Q: The target is a cupin domain-containing protein from Nocardiaceae, possibly just one domain of it. Its sequence is: MHTISAHQLPIVLQDGEFELRMREEGDMIVNFVKMPAGANFVEPFSHLDGGRCQCPHYGYVLKGRIYTDSEAGRQTYNAGDVFYWAPGHVPGAIDDSEYVDFAPKAEFLELIDGVRKAMGG

The starting design is a 74-residue minibinder: ASMLFFMIYIFVAMQMNPNISEKSLLKLMEKYLKKRYRSMLRKGVSKKEARRRVKNLRRRVEKDIKLLVRQRDQ

Computed backbone of the complex, before any changes:
């Protein structure tokens, strides 16, 4: 048993105010995301099947206000909310936001392998 | 867009081979940048503008790769 502080998670991408940290932990991938107000995953996800992420996410909003878009429309989450994002979601930030989420490793690796192949690599 | 997934791919590569060298990761980056350059040209971006975009993208991606490697070695 151990703890992981958000600041100890490896930074995978830092681009302006956007920051993604990731770590494999058992059968899960732990993600910590900082998003500036107005940022979203529409453009990054444009090459996914249907333009939406099919990997389920379980998480918690640490700061700010975020949303997901799906076939069912937009759902908004505030700091202090626990969330479940079913397959078919696209996240974004209304305010400067931070959230942590957990995704099943097997489904995550399948997603990344599919994206790698689609990028022509 | 593709910078995000490329960096996630680098993270996955490092999980699958924990001892992968920075040099090997930078070779993956150069291959990715070459594909991005060719894609820009096919979409009608001028050679001058494509070179500028690749230069900026290289700087950003290289910085993030070096950061991942440094964090692994801590």
């Amino acid at each position: 048993m151990h703890t992981i502080s958000a600041h100890q998670l490896p930074i995978v991408l830092q681009d302006g105010e956007f920051e993604l940290r990731m770590r494999e932990e058992g059968d899960m991938i732990v993600n910590f995301v900082k998003m500036p107000a107005g940022a979203n995953f529409v453009e990054p996800f444009s090459h996914l099947d249907g333009g939406r992420c099919q990997c389920p996410h379980y998480g918690y909003v640490l700061k700010g206000r975020i949303y997901t878009d799906s076939e069912a429309g937009r759902q908004t989450y505030n700091a202090g909310d626990v969330f479940y994002w079913a397959p078919g979601h696209v996240p974004g930030a209304i305010d400067d936001s931070e959230y942590v989420d957990f995704a099943p490793k097997a489904e995550f690796l399948e997603l990344i392998d599919g994206v790698r192949k689609a990028m022509g690599g | 867009a593709s910078m995000l997934f490329f960096m996630i791919y680098i993270f996955v590569a490092m999980q699958m081979n924990p001892n992968i060298s920075e040099k090997s990761l930078l070779k993956l980056m150069e291959k990715y940048l070459k594909k991005r350059y060719r894609s820009m040209l096919r979409k009608g971006v001028s050679k001058k503008e494509a070179r500028r975009r690749v230069k900026n993208l290289r700087r950003r991606v290289e910085k993030d790769i070096k950061l991942l490697v440094r964090q692994r070695d801590q």

What is the site like?

A: It spans strands near the target's N-terminus, two helical stretches and nearby loops, and mixes hydrophobic and charged side chains. All structures and binding effects described here are computed, not measured.

Q: Each mutant is built on the running best and compared with it, beginning with the starting design. What does Q71L do?

A: Computed binding goes down. The mutation replaces a polar amide in the binder's third helix with a hydrophobic side chain. Neither design is placed reliably on the target, so contacts cannot explain the drop.

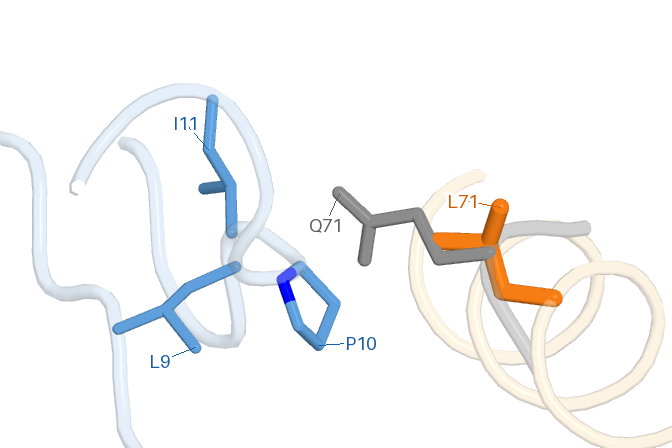
Q71L, with the old side chain in gray, the new one in orange, and target residues Leu9, Pro10 and Ile11 in blue. These views use one predicted model apiece and draw its polar contacts as dashes; some don't hold up in repeat predictions, and the text doesn't count them.

Q: What about Q15F, in the first helix?

A: The predicted effect is negative, and the starting design stays. Binder Gln15 becomes a large aromatic residue, but the pose is uncertain both before and after, leaving no structural explanation.

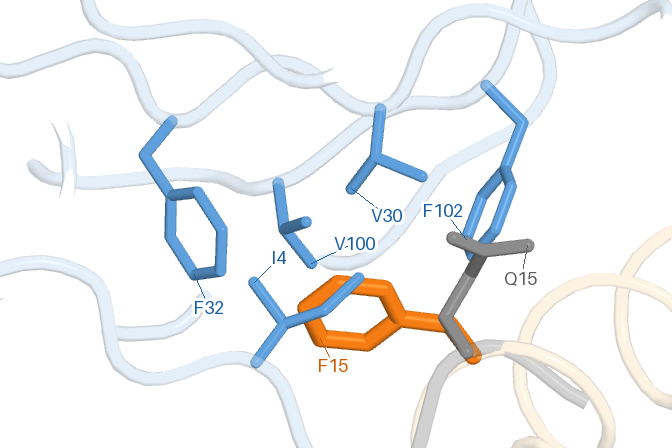
Q15F, with the old binder laid onto the new pose and target Ile4, Val30, Phe32, Val100 and Phe102 drawn.

Q: And L67F, in the third helix?

A: Computed binding goes up, and this mutant becomes the running best. The binder now has a well-defined pose, with its Phe67 against target Ile11. A broad, rigid ring may cover that hydrophobic loop residue better than leucine can.

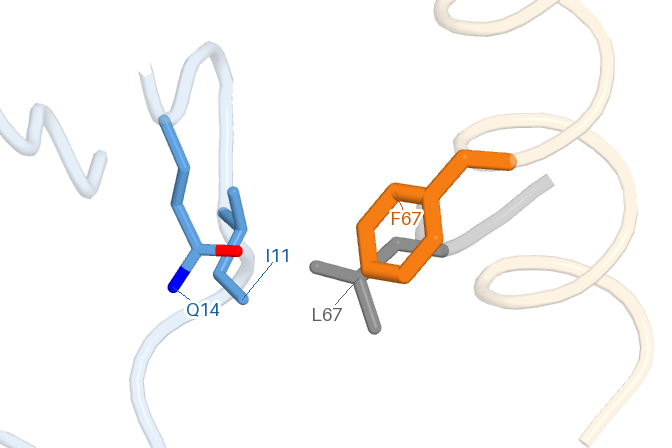
L67F beside target Ile11 and Gln14.

Q: With Phe67 carried forward in the binder, how does I8V fare?

A: It is inferior by the score. Ile8, in the binder's first helix, rests against target Leu20, Met22 and Ile112, bridging a strand and a helix. With valine the pose becomes uncertain. Being one carbon shorter, it probably fills that hydrophobic space less completely.

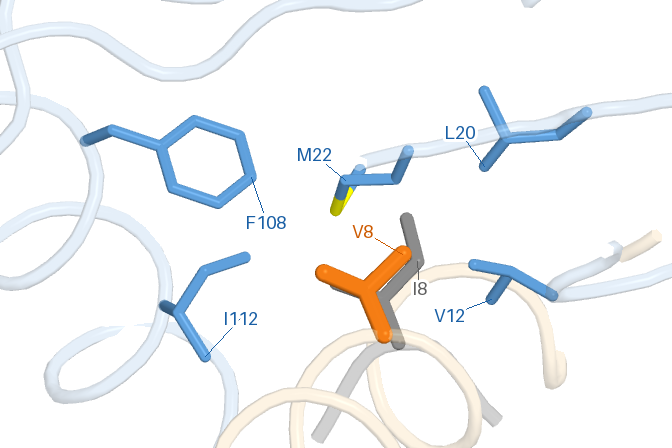
I8V among target Val12, Leu20, Met22, Phe108 and Ile112.

Q: What happens with K35F, in the second helix?

A: Computed binding is about unchanged, so lysine stays. Binder Lys35 lies against target Gly120, whereas phenylalanine meets target Ala118 and Met119. Elsewhere, binder Phe5 and Tyr9 gain target Leu111 and Val115 respectively, and binder Ser2 trades a hydrogen bond with target Glu43 for one with Pro44. These rearrangements bring no clear advantage.

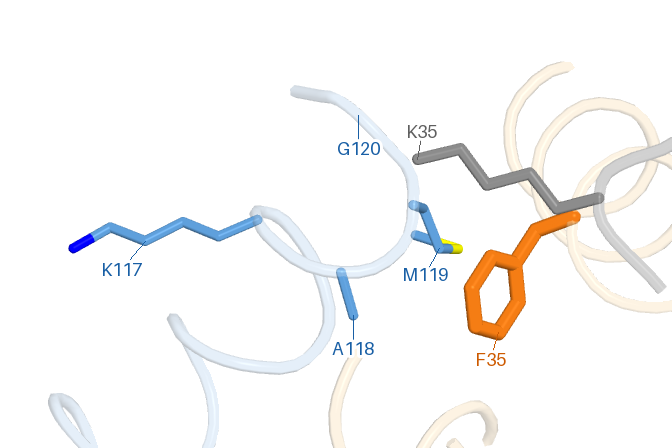
K35F near target Lys117, Ala118, Met119 and Gly120.

Q: Back at binder position 8, what does I8A do?

A: Computed binding goes down sharply, and no dependable pose remains. Alanine's single methyl group is unlikely to span target Leu20, Met22 and Ile112 as isoleucine does. Together with the valine result, this suggests that the penalty grows as hydrophobic volume is removed.

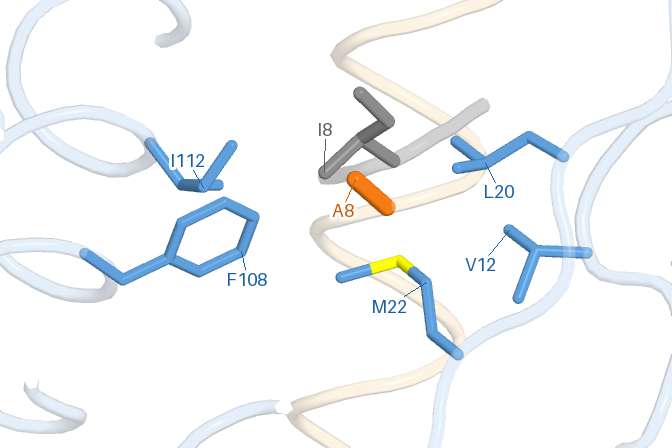
I8A with target Val12, Leu20, Met22, Phe108 and Ile112.

Q: And next door, M7Q?

A: The predicted effect is strongly negative. Binder Met7 only grazes target Val12 and Leu13, yet with glutamine the binder's placement becomes unreliable. Such light contact does not explain so large a loss, though a polar amide may be poorly suited to these hydrophobic neighbours.

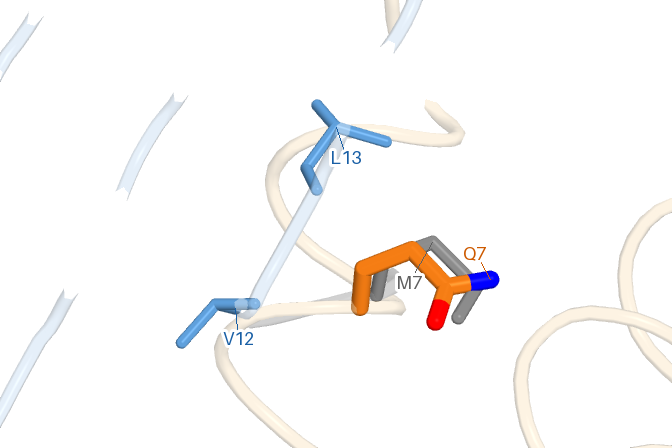
M7Q beside target Val12 and Leu13.

Q: How does Q71I compare with the running best?

A: It is far inferior by the score. In the running best, binder Gln71 lies against target Pro10 and Ile11 and hydrogen-bonds to the latter's backbone. An isoleucine side chain cannot make that bond, which may be why the mutant has no settled pose.

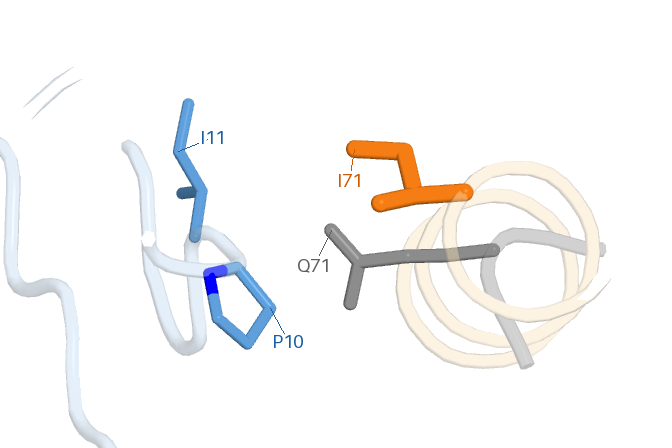
Q71I beside target Pro10 and Ile11.

Q: What is the effect of F11Y, in the first helix?

A: Computed binding goes down steeply, and the pose is no longer well defined. Binder Phe11 sits on a nonpolar patch formed by target Pro10, Val12 and Met22. Tyrosine adds only a hydroxyl, which might crowd the patch or become buried without a hydrogen-bond partner.

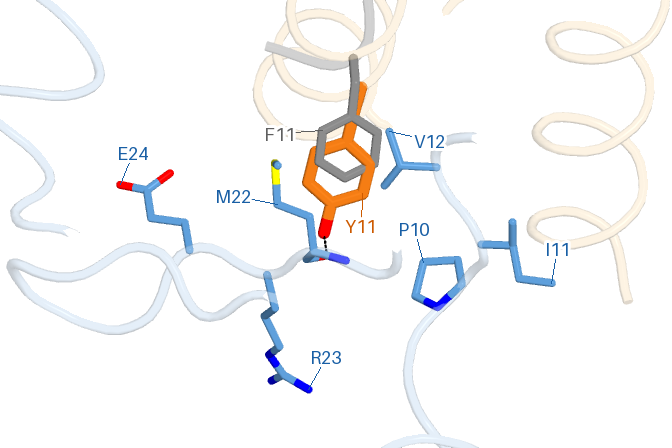
F11Y with target Pro10, Ile11, Val12, Met22, Arg23 and Glu24.

Q: What about valine at binder position 71, Q71V?

A: The predicted effect is strongly negative, with no trustworthy pose. Valine is shorter than glutamine and lacks the amide that bonds to the backbone of target Ile11. Leucine, isoleucine and valine all fall below glutamine here, suggesting that hydrophobic contact cannot replace that polar link.

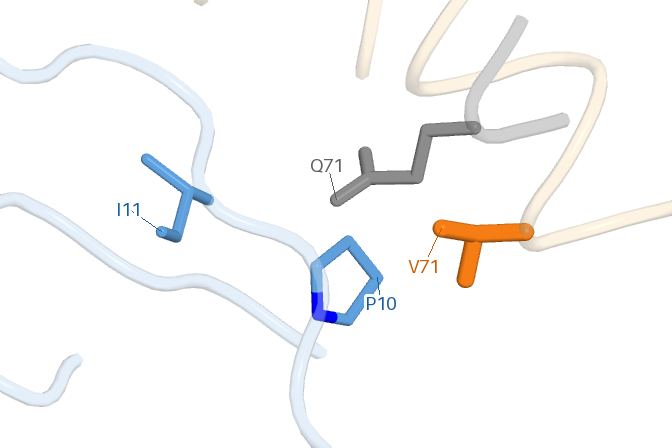
Q71V near target Pro10 and Ile11.

Q: How does M7E turn out?

A: It is much inferior by the score, and its position on the target is uncertain. Glutamate puts a charge where methionine brushes target Val12 and Leu13. Stripping water from a carboxylate beside nonpolar side chains is costly, which could account for the drop.

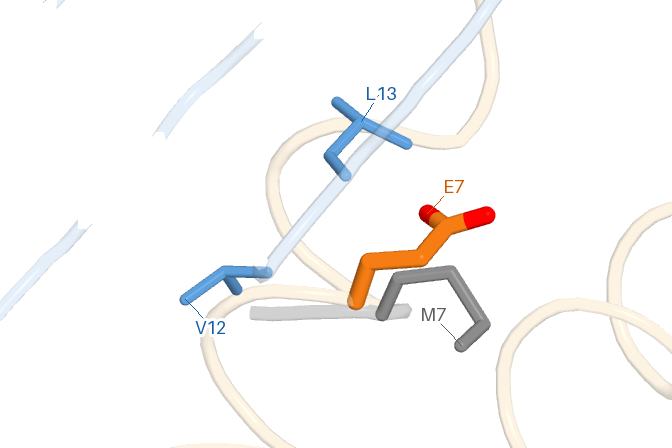
M7E with target Val12 and Leu13.

Q: And the shorter acid, M7D?

A: Computed binding again goes far down, and the pose is unresolved. An amide and two acids of different lengths all fare badly near target Val12 and Leu13. The likeliest common cause is the loss of methionine's nonpolar character, since charge alone would not explain glutamine.

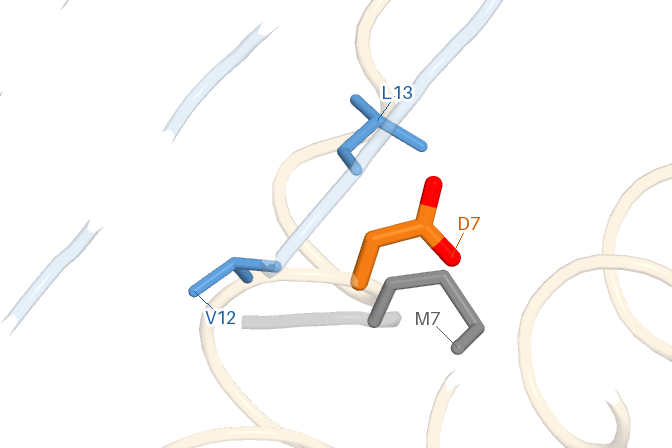
M7D near target Val12 and Leu13.

Q: What does M16E do, further along the first helix?

A: Computed binding goes up sharply, making L67F+M16E the running best. Neither methionine nor glutamate holds a consistent target contact in this comparison. Elsewhere, binder Phe5 gains target His47 and Leu111, while binder Ser2 exchanges its hydrogen bond with target Glu43 for one to the Pro44 backbone. Glutamate may suit an exposed position better, but the contacts do not readily explain a gain this large.

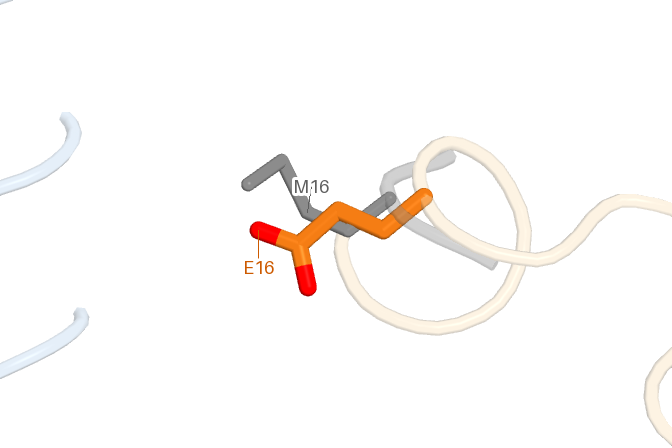
M16E, with no target residue close enough to be drawn.

Q: On that background, how does F5L fare?

A: The predicted effect is negative. Phe5, in the binder's first helix, touches target Pro44, Phe45, His47, Leu48, Leu111, Ile112 and Val115, while leucine keeps only Leu48 and Val115. Binder Phe11 also shifts from target Pro10 to Arg23, and binder Val12 gains target Phe108. The aromatic ring seems to fill a broad pocket that leucine only partly occupies.

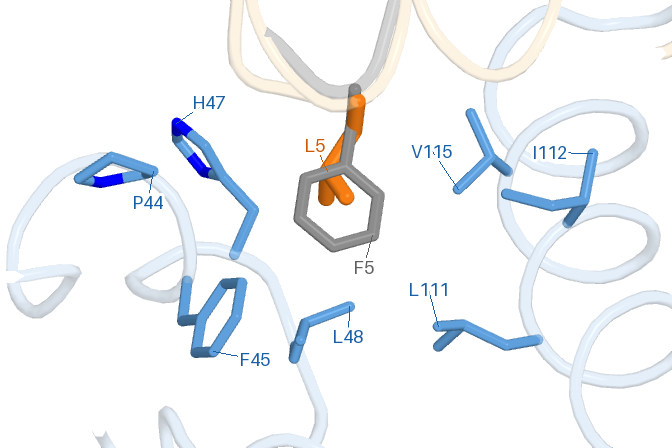
F5L among target Pro44, Phe45, His47, Leu48, Leu111, Ile112 and Val115.

Q: What about Y9W, one helical turn along?

A: It is inferior by the score. Binder Tyr9 lies against target Arg116 and Met119. Tryptophan keeps both and adds target Ile112, but binder Phe11 loses target Pro10. The larger ring may nudge the helix out of its preferred position, offsetting the extra contact.

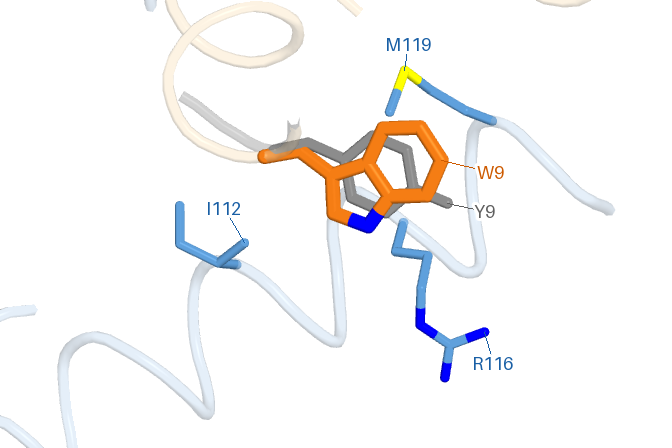
Y9W beside target Ile112, Arg116 and Met119.

Q: And A1I, at the binder's N-terminus?

A: Computed binding goes down. Alanine hardly reaches target His47 and Val115, whereas isoleucine sits against both. Binder Met7 also settles onto target Val12, binder Glu16 forms a salt bridge with target Arg116, and binder Phe11 trades target Pro10 for Arg23. F5L and Y9W lose that same proline contact, so it may matter, but the added contacts leave the cause unclear.

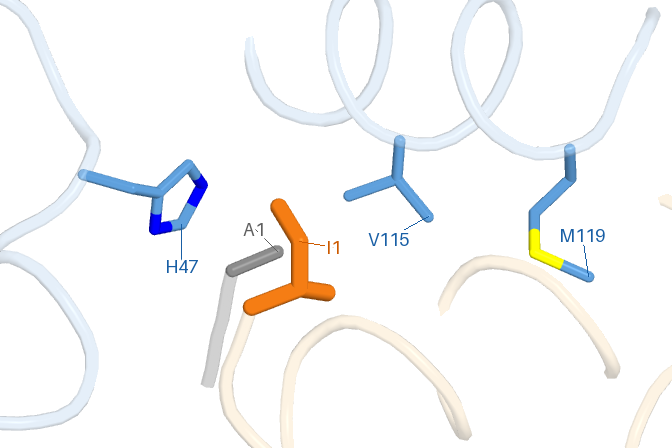
A1I near target His47, Val115 and Met119.

Q: What happens with F11I?

A: The predicted effect is large and negative, and the binder has no reliable placement. Isoleucine is hydrophobic, but its branched shape probably cannot cover target Pro10, Val12 and Met22 as a flat ring does. Given the tyrosine result, this position seems to need both the shape and the nonpolar tip of phenylalanine.

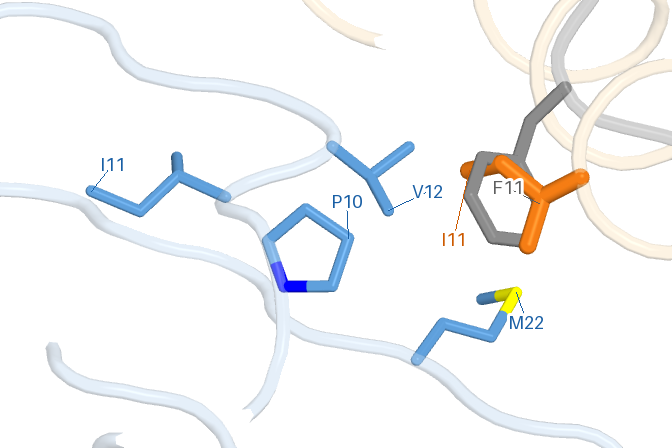
F11I with target Pro10, Ile11, Val12 and Met22.

Q: How does D64N, in the third helix, compare?

A: It is superior by the score and is carried forward. Binder Asp64 only skims target Leu13, while asparagine rests on it and hydrogen-bonds to the backbone of target Gln14. A neutral amide can donate a hydrogen bond and is easier to bury than a carboxylate, which plausibly explains the gain. Binder Met3, Met7 and Gln15 also pick up target Asp15, Leu13 and Glu24 respectively, while binder Phe5 loses target His47 and binder Phe6 loses target Met119.

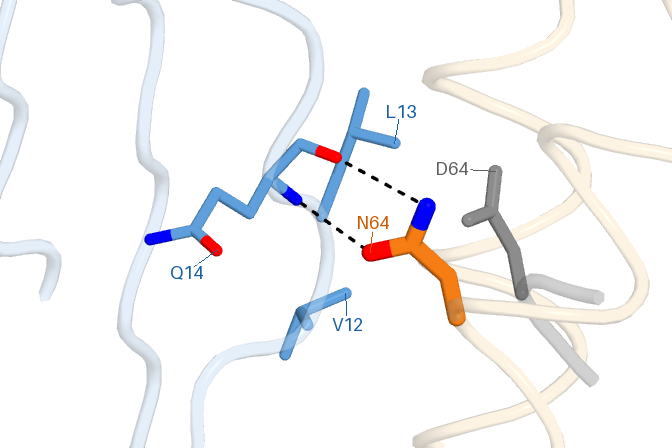
D64N beside target Val12, Leu13 and Gln14.

Q: What does S2T do, in the binder's opening loop?

A: The predicted effect is roughly neutral, so serine stays. Both residues touch target Pro44 and hydrogen-bond to its backbone. Threonine adds contact with target Glu43, while binder Leu4 loses target Phe18. The hydroxyl common to serine and threonine probably does the same job in each.

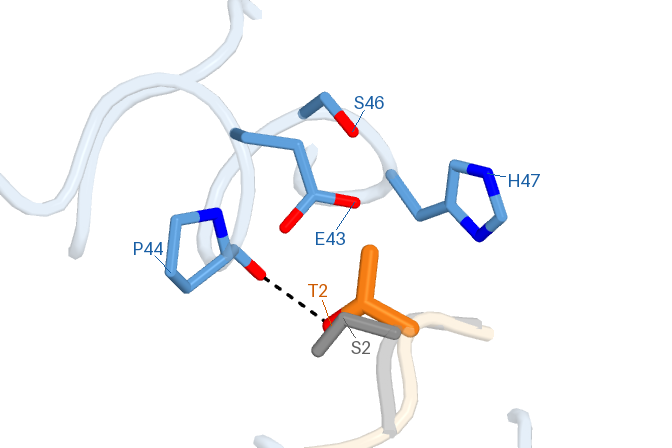
S2T near target Glu43, Pro44, Ser46 and His47.

Q: Which design ranks highest overall?

A: L67F+M16E+D64N, whose computed binding is far above that of the starting design and whose interface is predicted with confidence. Its sequence is: ASMLFFMIYIFVAMQENPNISEKSLLKLMEKYLKKRYRSMLRKGVSKKEARRRVKNLRRRVEKNIKFLVRQRDQ

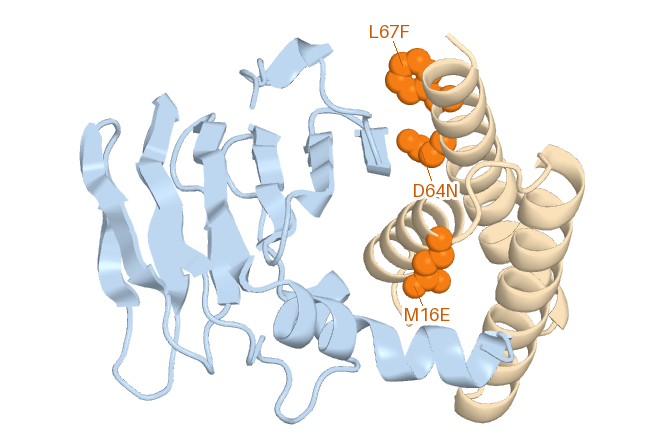
The whole final complex, with the target in pale blue, the binder in pale orange and the side chains changed by L67F+M16E+D64N as orange spheres.

Q: So what does this target want from a binder?

A: The predictions favor a closely fitted hydrophobic face on the first helix. Binder Phe5 fills the pocket at target Phe45, Leu48 and Leu111, binder Ile8 spans target Leu20, Met22, Phe108 and Ile112, and binder Phe11 covers target Pro10, Val12 and Met22. Beside them, the binder does best with nonpolar Met7 and with Tyr9.

On the third helix, they favor an aromatic Phe67 against target Ile11, flanked by amides that bond to the target backbone: binder Asn64 to target Gln14, and binder Gln71 to target Ile11. Glutamate is preferred at binder position 16. It forms a salt bridge with target Arg116 in the final model, although its benefit appears before that contact does.

Binder positions 2 and 35 tolerate the substitutions tried. The predictions argue against smaller side chains at binder positions 5 and 8, polar ones at 7, tyrosine or isoleucine at 11, aliphatic ones at 71, and extra bulk at 1 or 9, even where it adds contacts.